Redesigning a minibinder against pyrrolidone-carboxylate peptidase

A surface that mixes small hydrophobic groups with polar and charged side chains is awkward to bind, because a partner must cover the nonpolar atoms without leaving the polar ones stripped of water and unpaired. The site on pyrrolidone-carboxylate peptidase from Armatimonadota posed this problem across a patchwork of helix, strand and loop.

The target sequence was: MHDSLDSVFVTGFGPFRSVVHNSSEAVAPLLGFEHRILDVTFEAIEEFLATFPRDRRRVLMLLGHSSFCVLPQLECLAKNFMGELCDNQGVQFGPGPIDPAGPNQRAGTLWRKALTAAPDDEFEVSTDAGKYLCNYLYYRALAEFPDWRVGFLHLPPLDVLGVGEQARRAQSALEWEFPS

The 94-residue minibinder began as: MARKSSRIIFKDKDLKVMKAARDIAKEAIEKYEPGSVKILKELVKTDSGEEKEIKFAILILTDENNDEFADVIVFDKNGNELGEYILYKEDLKK

Folding the sequences together gives this model.
């Protein structure tokens, strides 16, 4: 038995560009799971993926900030594309495929029950995780941990939805997937 | 390169529910582009004759070889997963 709330590991992202208060950095520590906040750099993402322990299966819930969403978004897909914007270190990866040998998209492996159980006034179902480091991490993590439950939740800005309510909703999405 | 295959995964082998999932997958794979997600709720007359509310999460995806398939995940009204129907587009040609 590998997939339970005891196996959850959460990531969030720190500040980037004009986003001083990243909602995922605020929400991740409130969920009560082992977590890590990643700098918005390709280096931090690749170091995380390369060094994260594989001695047991984990459930990965990856959190990110979206300046454009008004509800938390259950991300169903990671696209094999990185846009032209630089990371926090000035590294420009794209524009282009994240993995030239990989598929055009990878399906998330965490959200199943939540896709039909989540109230439509509390969540949106999304197929577009963007073209920046959120989508980059999601695509890479799905490739790196193909046998794990890996999902991404985009979070609205803190002034759109308060941190406590965002944490409650993130917790409820996991509880649909792993009921006690 | 080995051909990926369509497949059916159901806990209870209710033929009416499995056929509904198949029919939905066939329609969706021809109607929608990769990257589409649709949620459907249907009343399905089961093998016992009882009508039950069944929910379908329908994903149109591509695999590692960029071969297109539909993934239809099937739930009862309480959110319990009943099964999954995976249909590759090329399997519609026989």
């Amino acid at each position: 038995m590998h997939d339970s709330l005891d196996s959850v590991f959460v990531t969030g992202f720190g500040p980037f560009r004009s986003v001083v208060h990243n909602s995922s950095e605020a929400v991740a520590p409130l969920l009560g799971f082992e977590h890590r906040i990643l700098d918005v750099t390709f280096e931090a993402i690749e170091e995380f993926l390369a060094t994260f322990p594989r001695d047991r299966r984990r459930v990965l819930m990856l959190l990110g900030h979206s300046s454009f969403c008004v509800l938390p978004q259950l991300e169903c897909l990671a696209k094999n594309f990185m846009g032209e914007l630089c990371d926090n270190q000035g590294v420009q990866f794209g524009p282009g495929p994240i993995d030239p040998a990989g598929p055009n998209q990878r399906a998330g492996t965490l959200w199943r029950k939540a896709l039909t159980a989540a109230p439509d006034d509390e969540f949106e179902v999304s197929t577009d995780a963007g073209k920046y480091l959120c989508n980059y991490l999601y695509y890479r993590a799905l490739a790196e941990f193909p046998d794990w439950r890996v999902g991404f939740l985009h979070l609205p800005p803190l002034d759109v939805l308060g941190v406590g309510e965002q944490a409650r909703r993130a917790q409820s999405a996991l509880e649909w997937e792993f009921p006690s | 390169m080995a051909r990926k295959s369509s497949r059916i995964i159901f806990k209870d082998k209710d033929l009416k529910v499995m056929k509904a999932a198949r029919d939905i997958a066939k329609e969706a794979i021809e109607k929608y582009e990769p990257g589409s997600v649709k949620i459907l709720k249907e009343l399905v007359k089961t093998d016992s004759g009882e009508e039950k509310e069944i929910k379908f999460a329908i994903l149109i995806l591509t695999d590692e070889n960029n071969d297109e398939f539909a993934d239809v995940i099937v739930f009862d009204k309480n959110g319990n997963e009943l099964g999954e129907y995976i249909l590759y587009k090329e399997d519609l040609k026989k």

All structures and changes in binding described here were predicted by computation, and none was checked by experiment. A script chose the mutations, making each variant from the best design so far, called the parent sequence.

The first variant combined P34Q, L61I and F75Q, and was predicted to bind more weakly than the starting design. The mutations fell in a binder loop, strand 3 and strand 4, respectively. Losing a rigid proline or an aromatic ring could have been costly, but neither design could be placed reliably on the target, so contacts offered no explanation.

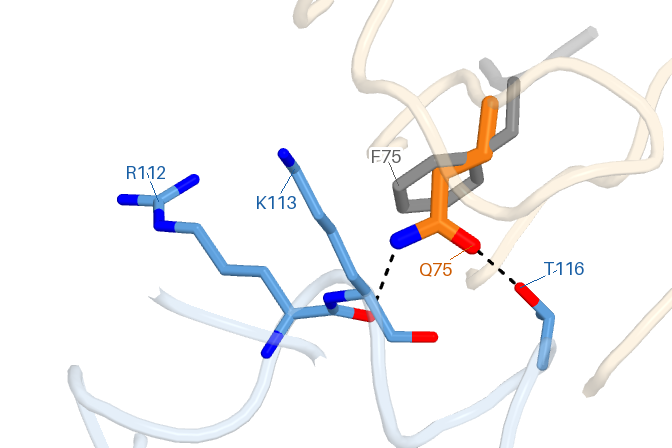
Binder mutation F75Q, with the old side chain in gray, the new one in orange, and target residues Arg112, Lys113 and Thr116 in blue. Dashes in these pictures mark polar contacts in a single prediction; the text counts only contacts that most of the models share.

With G35T and V37H, both in strand 2, predicted affinity was lower. Threonine restricts a backbone more than glycine does, and histidine is bulkier and more polar than valine. The binding mode remained uncertain, leaving no way to tell which change mattered.

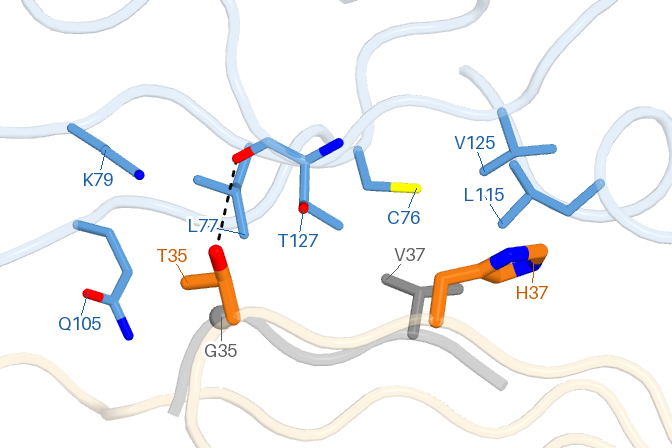
Binder mutations V37H and G35T, with target residues Cys76, Leu77, Lys79, Gln105, Leu115, Val125 and Thr127.

I60L, in strand 3, left predicted binding essentially unchanged. This swap of hydrophobic isomers produced no well-defined complex, and the starting design remained the parent sequence.

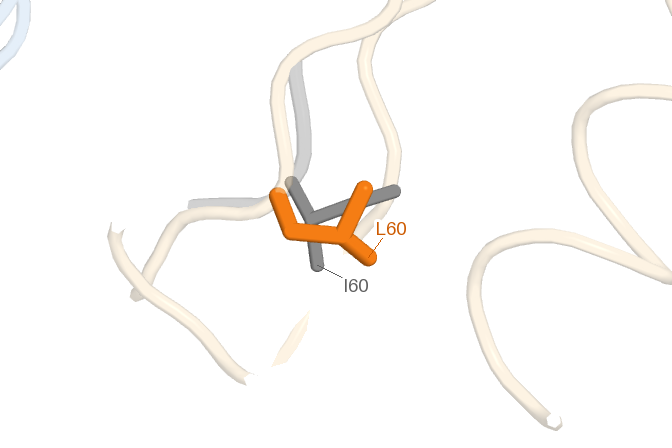
Binder mutation I60L, with no target residue near enough to be drawn.

A variant carrying N66S, I73T and E81L was predicted to bind more weakly. It shortened a polar side chain and replaced a hydrophobic one in strand 4, and removed a negative charge from a loop. Again there was no dependable interface from which to read a cause.

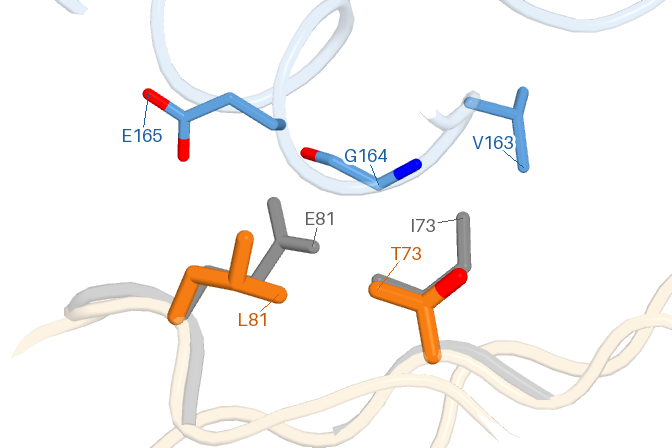
Binder mutations E81L and I73T, with the parent laid onto the variant's pose beside target residues Val163, Gly164 and Glu165.

The loop mutation G79N raised predicted affinity and was carried forward. For the first time the binder settled into a well-defined position, with its new Asn79 hydrogen bonding to target Thr116 and resting against target Ala117. An amide can engage this helical part of the target in a way that glycine cannot, which may have helped establish the orientation.

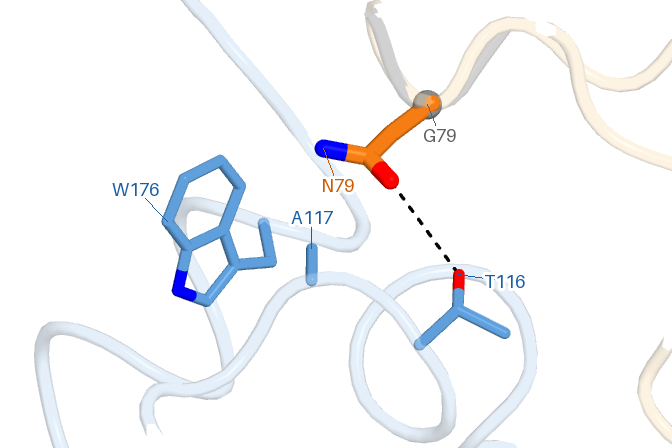
Binder mutation G79N, with target residues Thr116, Ala117 and Trp176.

N66D, in strand 4, was predicted to bind more weakly than the new parent sequence. Binder Asn66 had formed a hydrogen bond to the backbone of target Asn104, and with aspartate there the whole placement became uncertain. Aspartate is nearly the same shape, so its charge or its inability to donate a hydrogen bond was the likely problem.

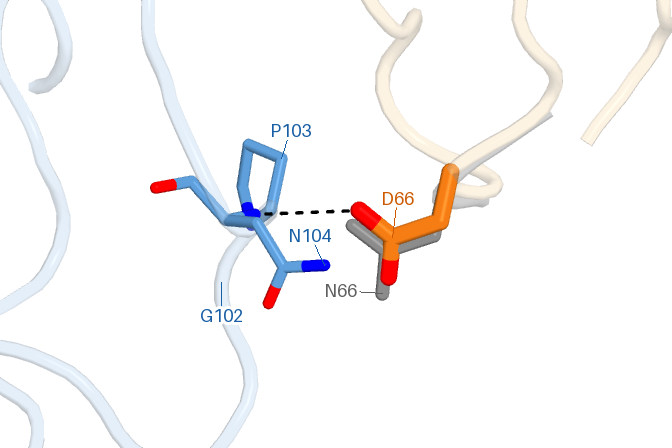
Binder mutation N66D, with target residues Gly102, Pro103 and Asn104.

K55A and A57L, together in strand 3, gave higher predicted affinity, and both entered the parent sequence. Binder Ala55 lay against target Thr116 as the lysine had, while binder Leu57 took over the alanine's contact with target Leu115. Leucine may have filled that hydrophobic spot more fully, and removing a lysine may have suited a region bearing target Arg112 and Lys113, but the two effects were not separated.

The interface also shifted elsewhere. Binder Val37 met target Leu77, binder Glu64 met target Pro103, and binder Lys41 hydrogen bonded to the backbone of target Thr116. Hydrogen bonds from binder Gly35, Asn66 and Asn79 to target Thr127, Asn104 and Thr116, respectively, were lost, so the bond that arrived with Asn79 appeared dispensable.

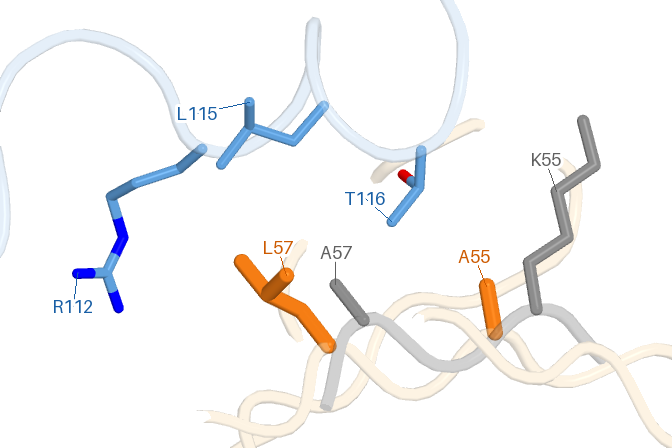
Binder mutations A57L and K55A, with target residues Arg112, Leu115 and Thr116.

For I39V in strand 2 with D63E in strand 3, predicted affinity was much lower. Binder residue 39 still sat against target Thr116, and binder residue 63 still only grazed target Pro103. Binder Lys41 lost its hydrogen bond to the target backbone, although binder Thr62 gained one to the backbone of target Asn104, and binder Asn79 regained its bond to target Thr116 and leaned on target Lys113. Looser packing by valine and the loss at Lys41 may have outweighed these gains, but the contacts did not readily explain so large a drop.

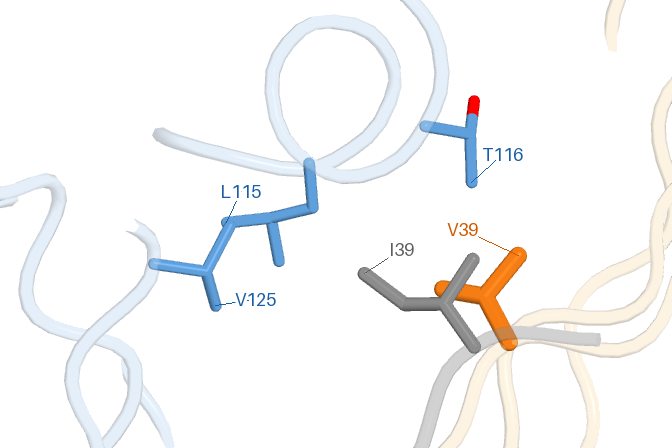
Binder mutation I39V, with target residues Leu115, Thr116 and Val125.

The combination of L57M, L59E and F75V was predicted to bind more weakly. In the parent sequence, Leu57 had rested on target Leu115, Leu59 had brushed target Leu77 and Ala107, and Phe75 had lain across target Arg112, Lys113 and Thr116. The variant docked differently, and none of the new side chains kept a stable contact. A phenyl ring can cover the aliphatic stems of arginine and lysine, so shrinking it while adding a charge near hydrophobic surface plausibly disrupted the patch, though no single mutation could be blamed.

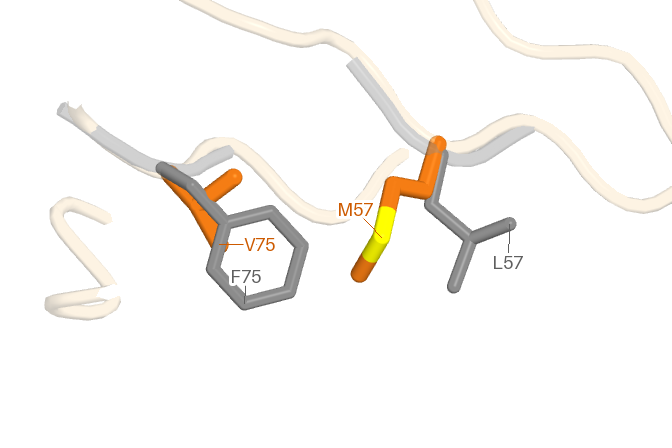
Binder mutations F75V and L57M, with the parent laid onto the variant's pose and no target residue near enough to be drawn.

G35D, T62V and N79G together lowered predicted affinity sharply. All three binder positions had made only glancing contacts: Gly35 with target Leu77, Gln105 and Thr127, Thr62 with target Pro103 through Gln105, and Asn79 with target Lys113, Thr116, Ala117 and Trp176. The variant had no clear binding mode. Undoing G79N probably contributed, but the charge added at 35 or the hydroxyl removed at 62 could also have mattered.

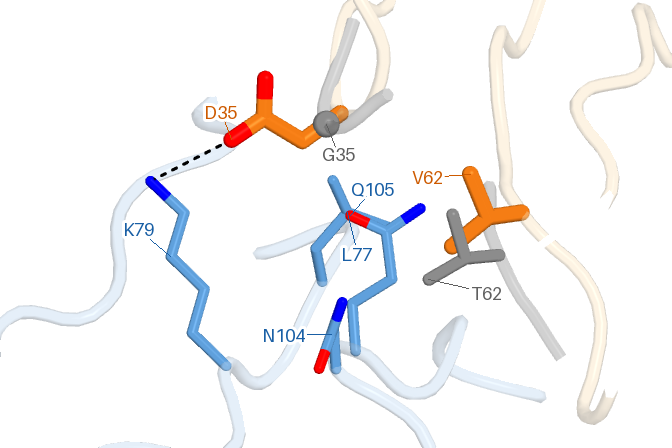
Binder mutations G35D and T62V, with target residues Leu77, Lys79, Asn104 and Gln105.

T62S alone, in strand 3, was predicted to bind more tightly and was retained. Like threonine, serine only skimmed target Pro103, Asn104 and Gln105, so no new contact accounted for the gain. Keeping the hydroxyl while shedding a methyl group may have eased the fit against this largely polar stretch.

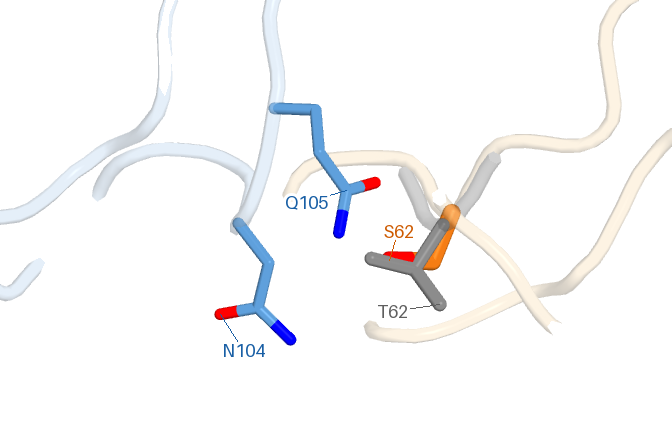
Binder mutation T62S, with target residues Asn104 and Gln105.

The variant with V37S, I73Q and N79E was predicted to bind far more weakly. Binder Val37 had nestled against target Cys76, Leu77 and Thr127, binder Ile73 had lain along target Arg112, and binder Asn79 had kept its light contacts. Afterward the binder could no longer be placed reliably. Making two hydrophobic contacts polar at once was a plausible cause, although the new charge at 79 could not be excluded.

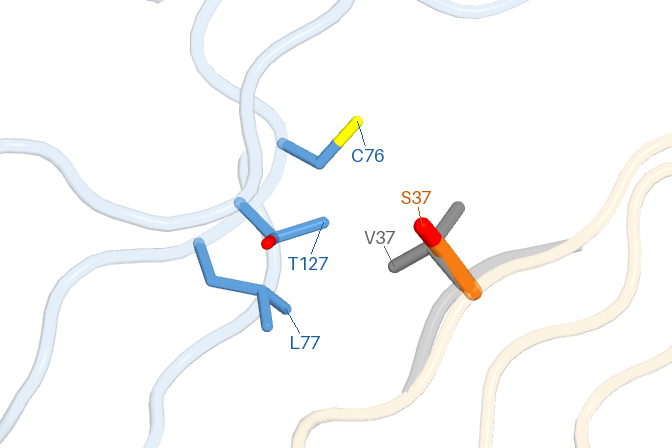
Binder mutation V37S, with the variant laid onto the parent's pose beside target residues Cys76, Leu77 and Thr127.

With I8S, V37A and K45E, predicted affinity was higher, and this became the parent sequence. Binder Ala37 kept the contact with target Cys76 but gave up those with target Leu77 and Thr127, suggesting that a small nonpolar group sufficed. Binder positions 8 in strand 1 and 45 in strand 2 had no persistent target contact before or after. The contacts did not explain the gain, which belonged to the three mutations jointly.

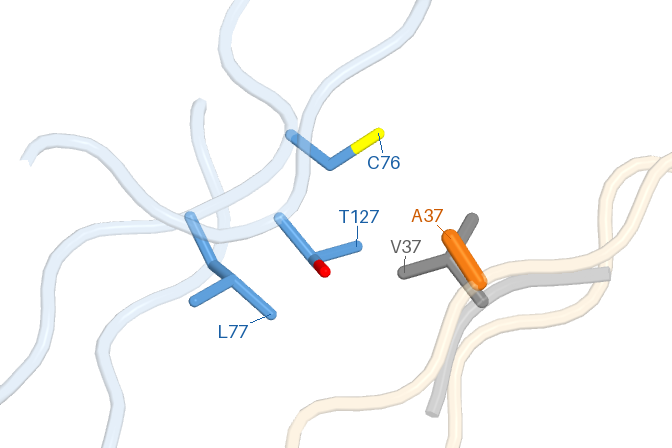
Binder mutation V37A, with target residues Cys76, Leu77 and Thr127.

S5K in a loop, with K26E and A28I in helix 1, gave a variant predicted to bind more tightly, and all three were kept. None of these positions engaged the target consistently in either design. An indirect effect on the binder's fold or charge distribution was possible, but remained conjecture.

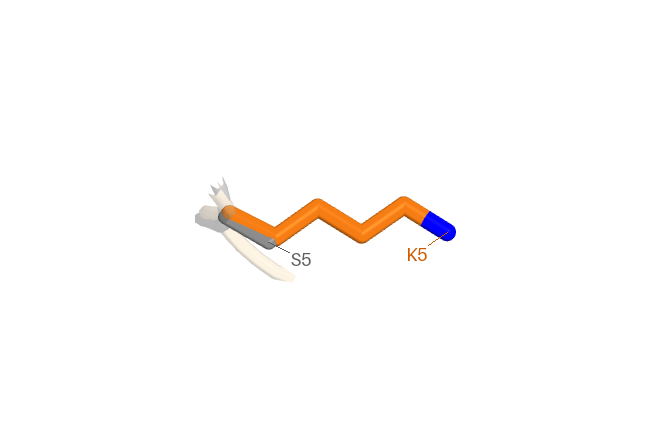
Binder mutation S5K, with no target residue near enough to be drawn.

Pairing L57K with D63N in strand 3 made predicted affinity much lower, and the parent sequence stood. Binder Lys57 still reached target Leu115 but brought a positive charge close to target Arg112, while binder Asn63 grazed target Pro103 as the aspartate had. Binder Ala55 gained contact with target Thr116, and binder Ser62 gained hydrogen bonds to target Asn104 and Gln105. Repulsion at 57 probably outweighed those additions, though losing the negative charge at 63 may have contributed.

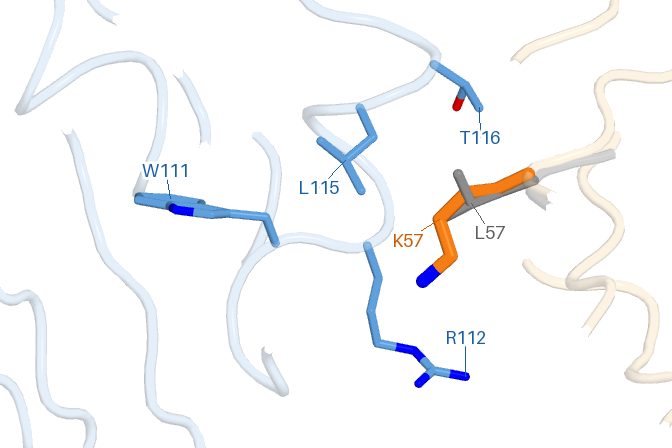
Binder mutation L57K, with target residues Trp111, Arg112, Leu115 and Thr116.

The best design overall carried S5K, I8S, K26E, A28I, V37A, K45E, K55A, A57L, T62S and G79N. It had a well-defined modelled interface and was predicted to bind far more tightly than the starting design.

Its sequence was: MARKKSRSIFKDKDLKVMKAARDIAEEIIEKYEPGSAKILKELVETDSGEEKEIAFLILILSDENNDEFADVIVFDKNNNELGEYILYKEDLKK

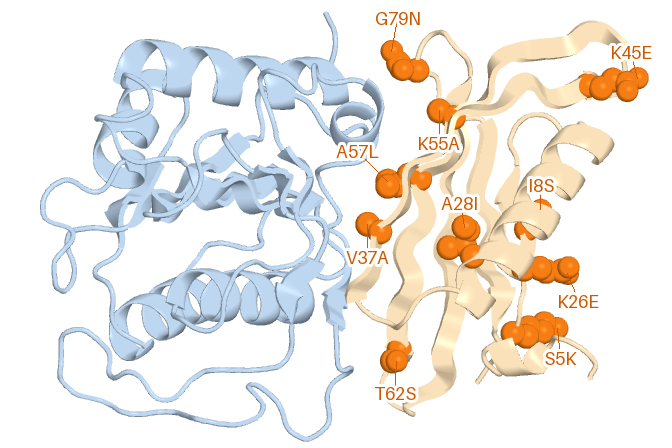
The whole final complex, with the target in pale blue, the binder in pale orange, and side chains that differ from the start as orange spheres.

For this target, the predictions favored binder strands that laid hydrophobic side chains over the stretch from target Arg112 to Thr116. Binder Ile39 covered target Thr116, Leu57 covered target Leu115, Ile73 met target Arg112, and the aromatic Phe75 spanned target Arg112, Lys113 and Thr116. Binder Leu59 extended the packing to target Cys76. Polar groups completed the interface: binder Glu81 and Glu84 formed salt bridges with target Arg112, while hydrogen bonds joined binder Lys41 to the backbone of target Thr116, binder Asn66 to target Asn104, and the backbone of binder Ser62 to target Gln105.

Single mutations supported asparagine over glycine at binder position 79, serine over threonine at 62, and asparagine over aspartate at 66. Less directly, the combined variants favored glycine at 35 and a small nonpolar residue at 37. They also argued against shrinking Ile39 or Phe75, making 59 or 73 polar, or placing a positive charge near target Arg112. Extra hydrogen bonds alone were no guarantee of higher predicted affinity.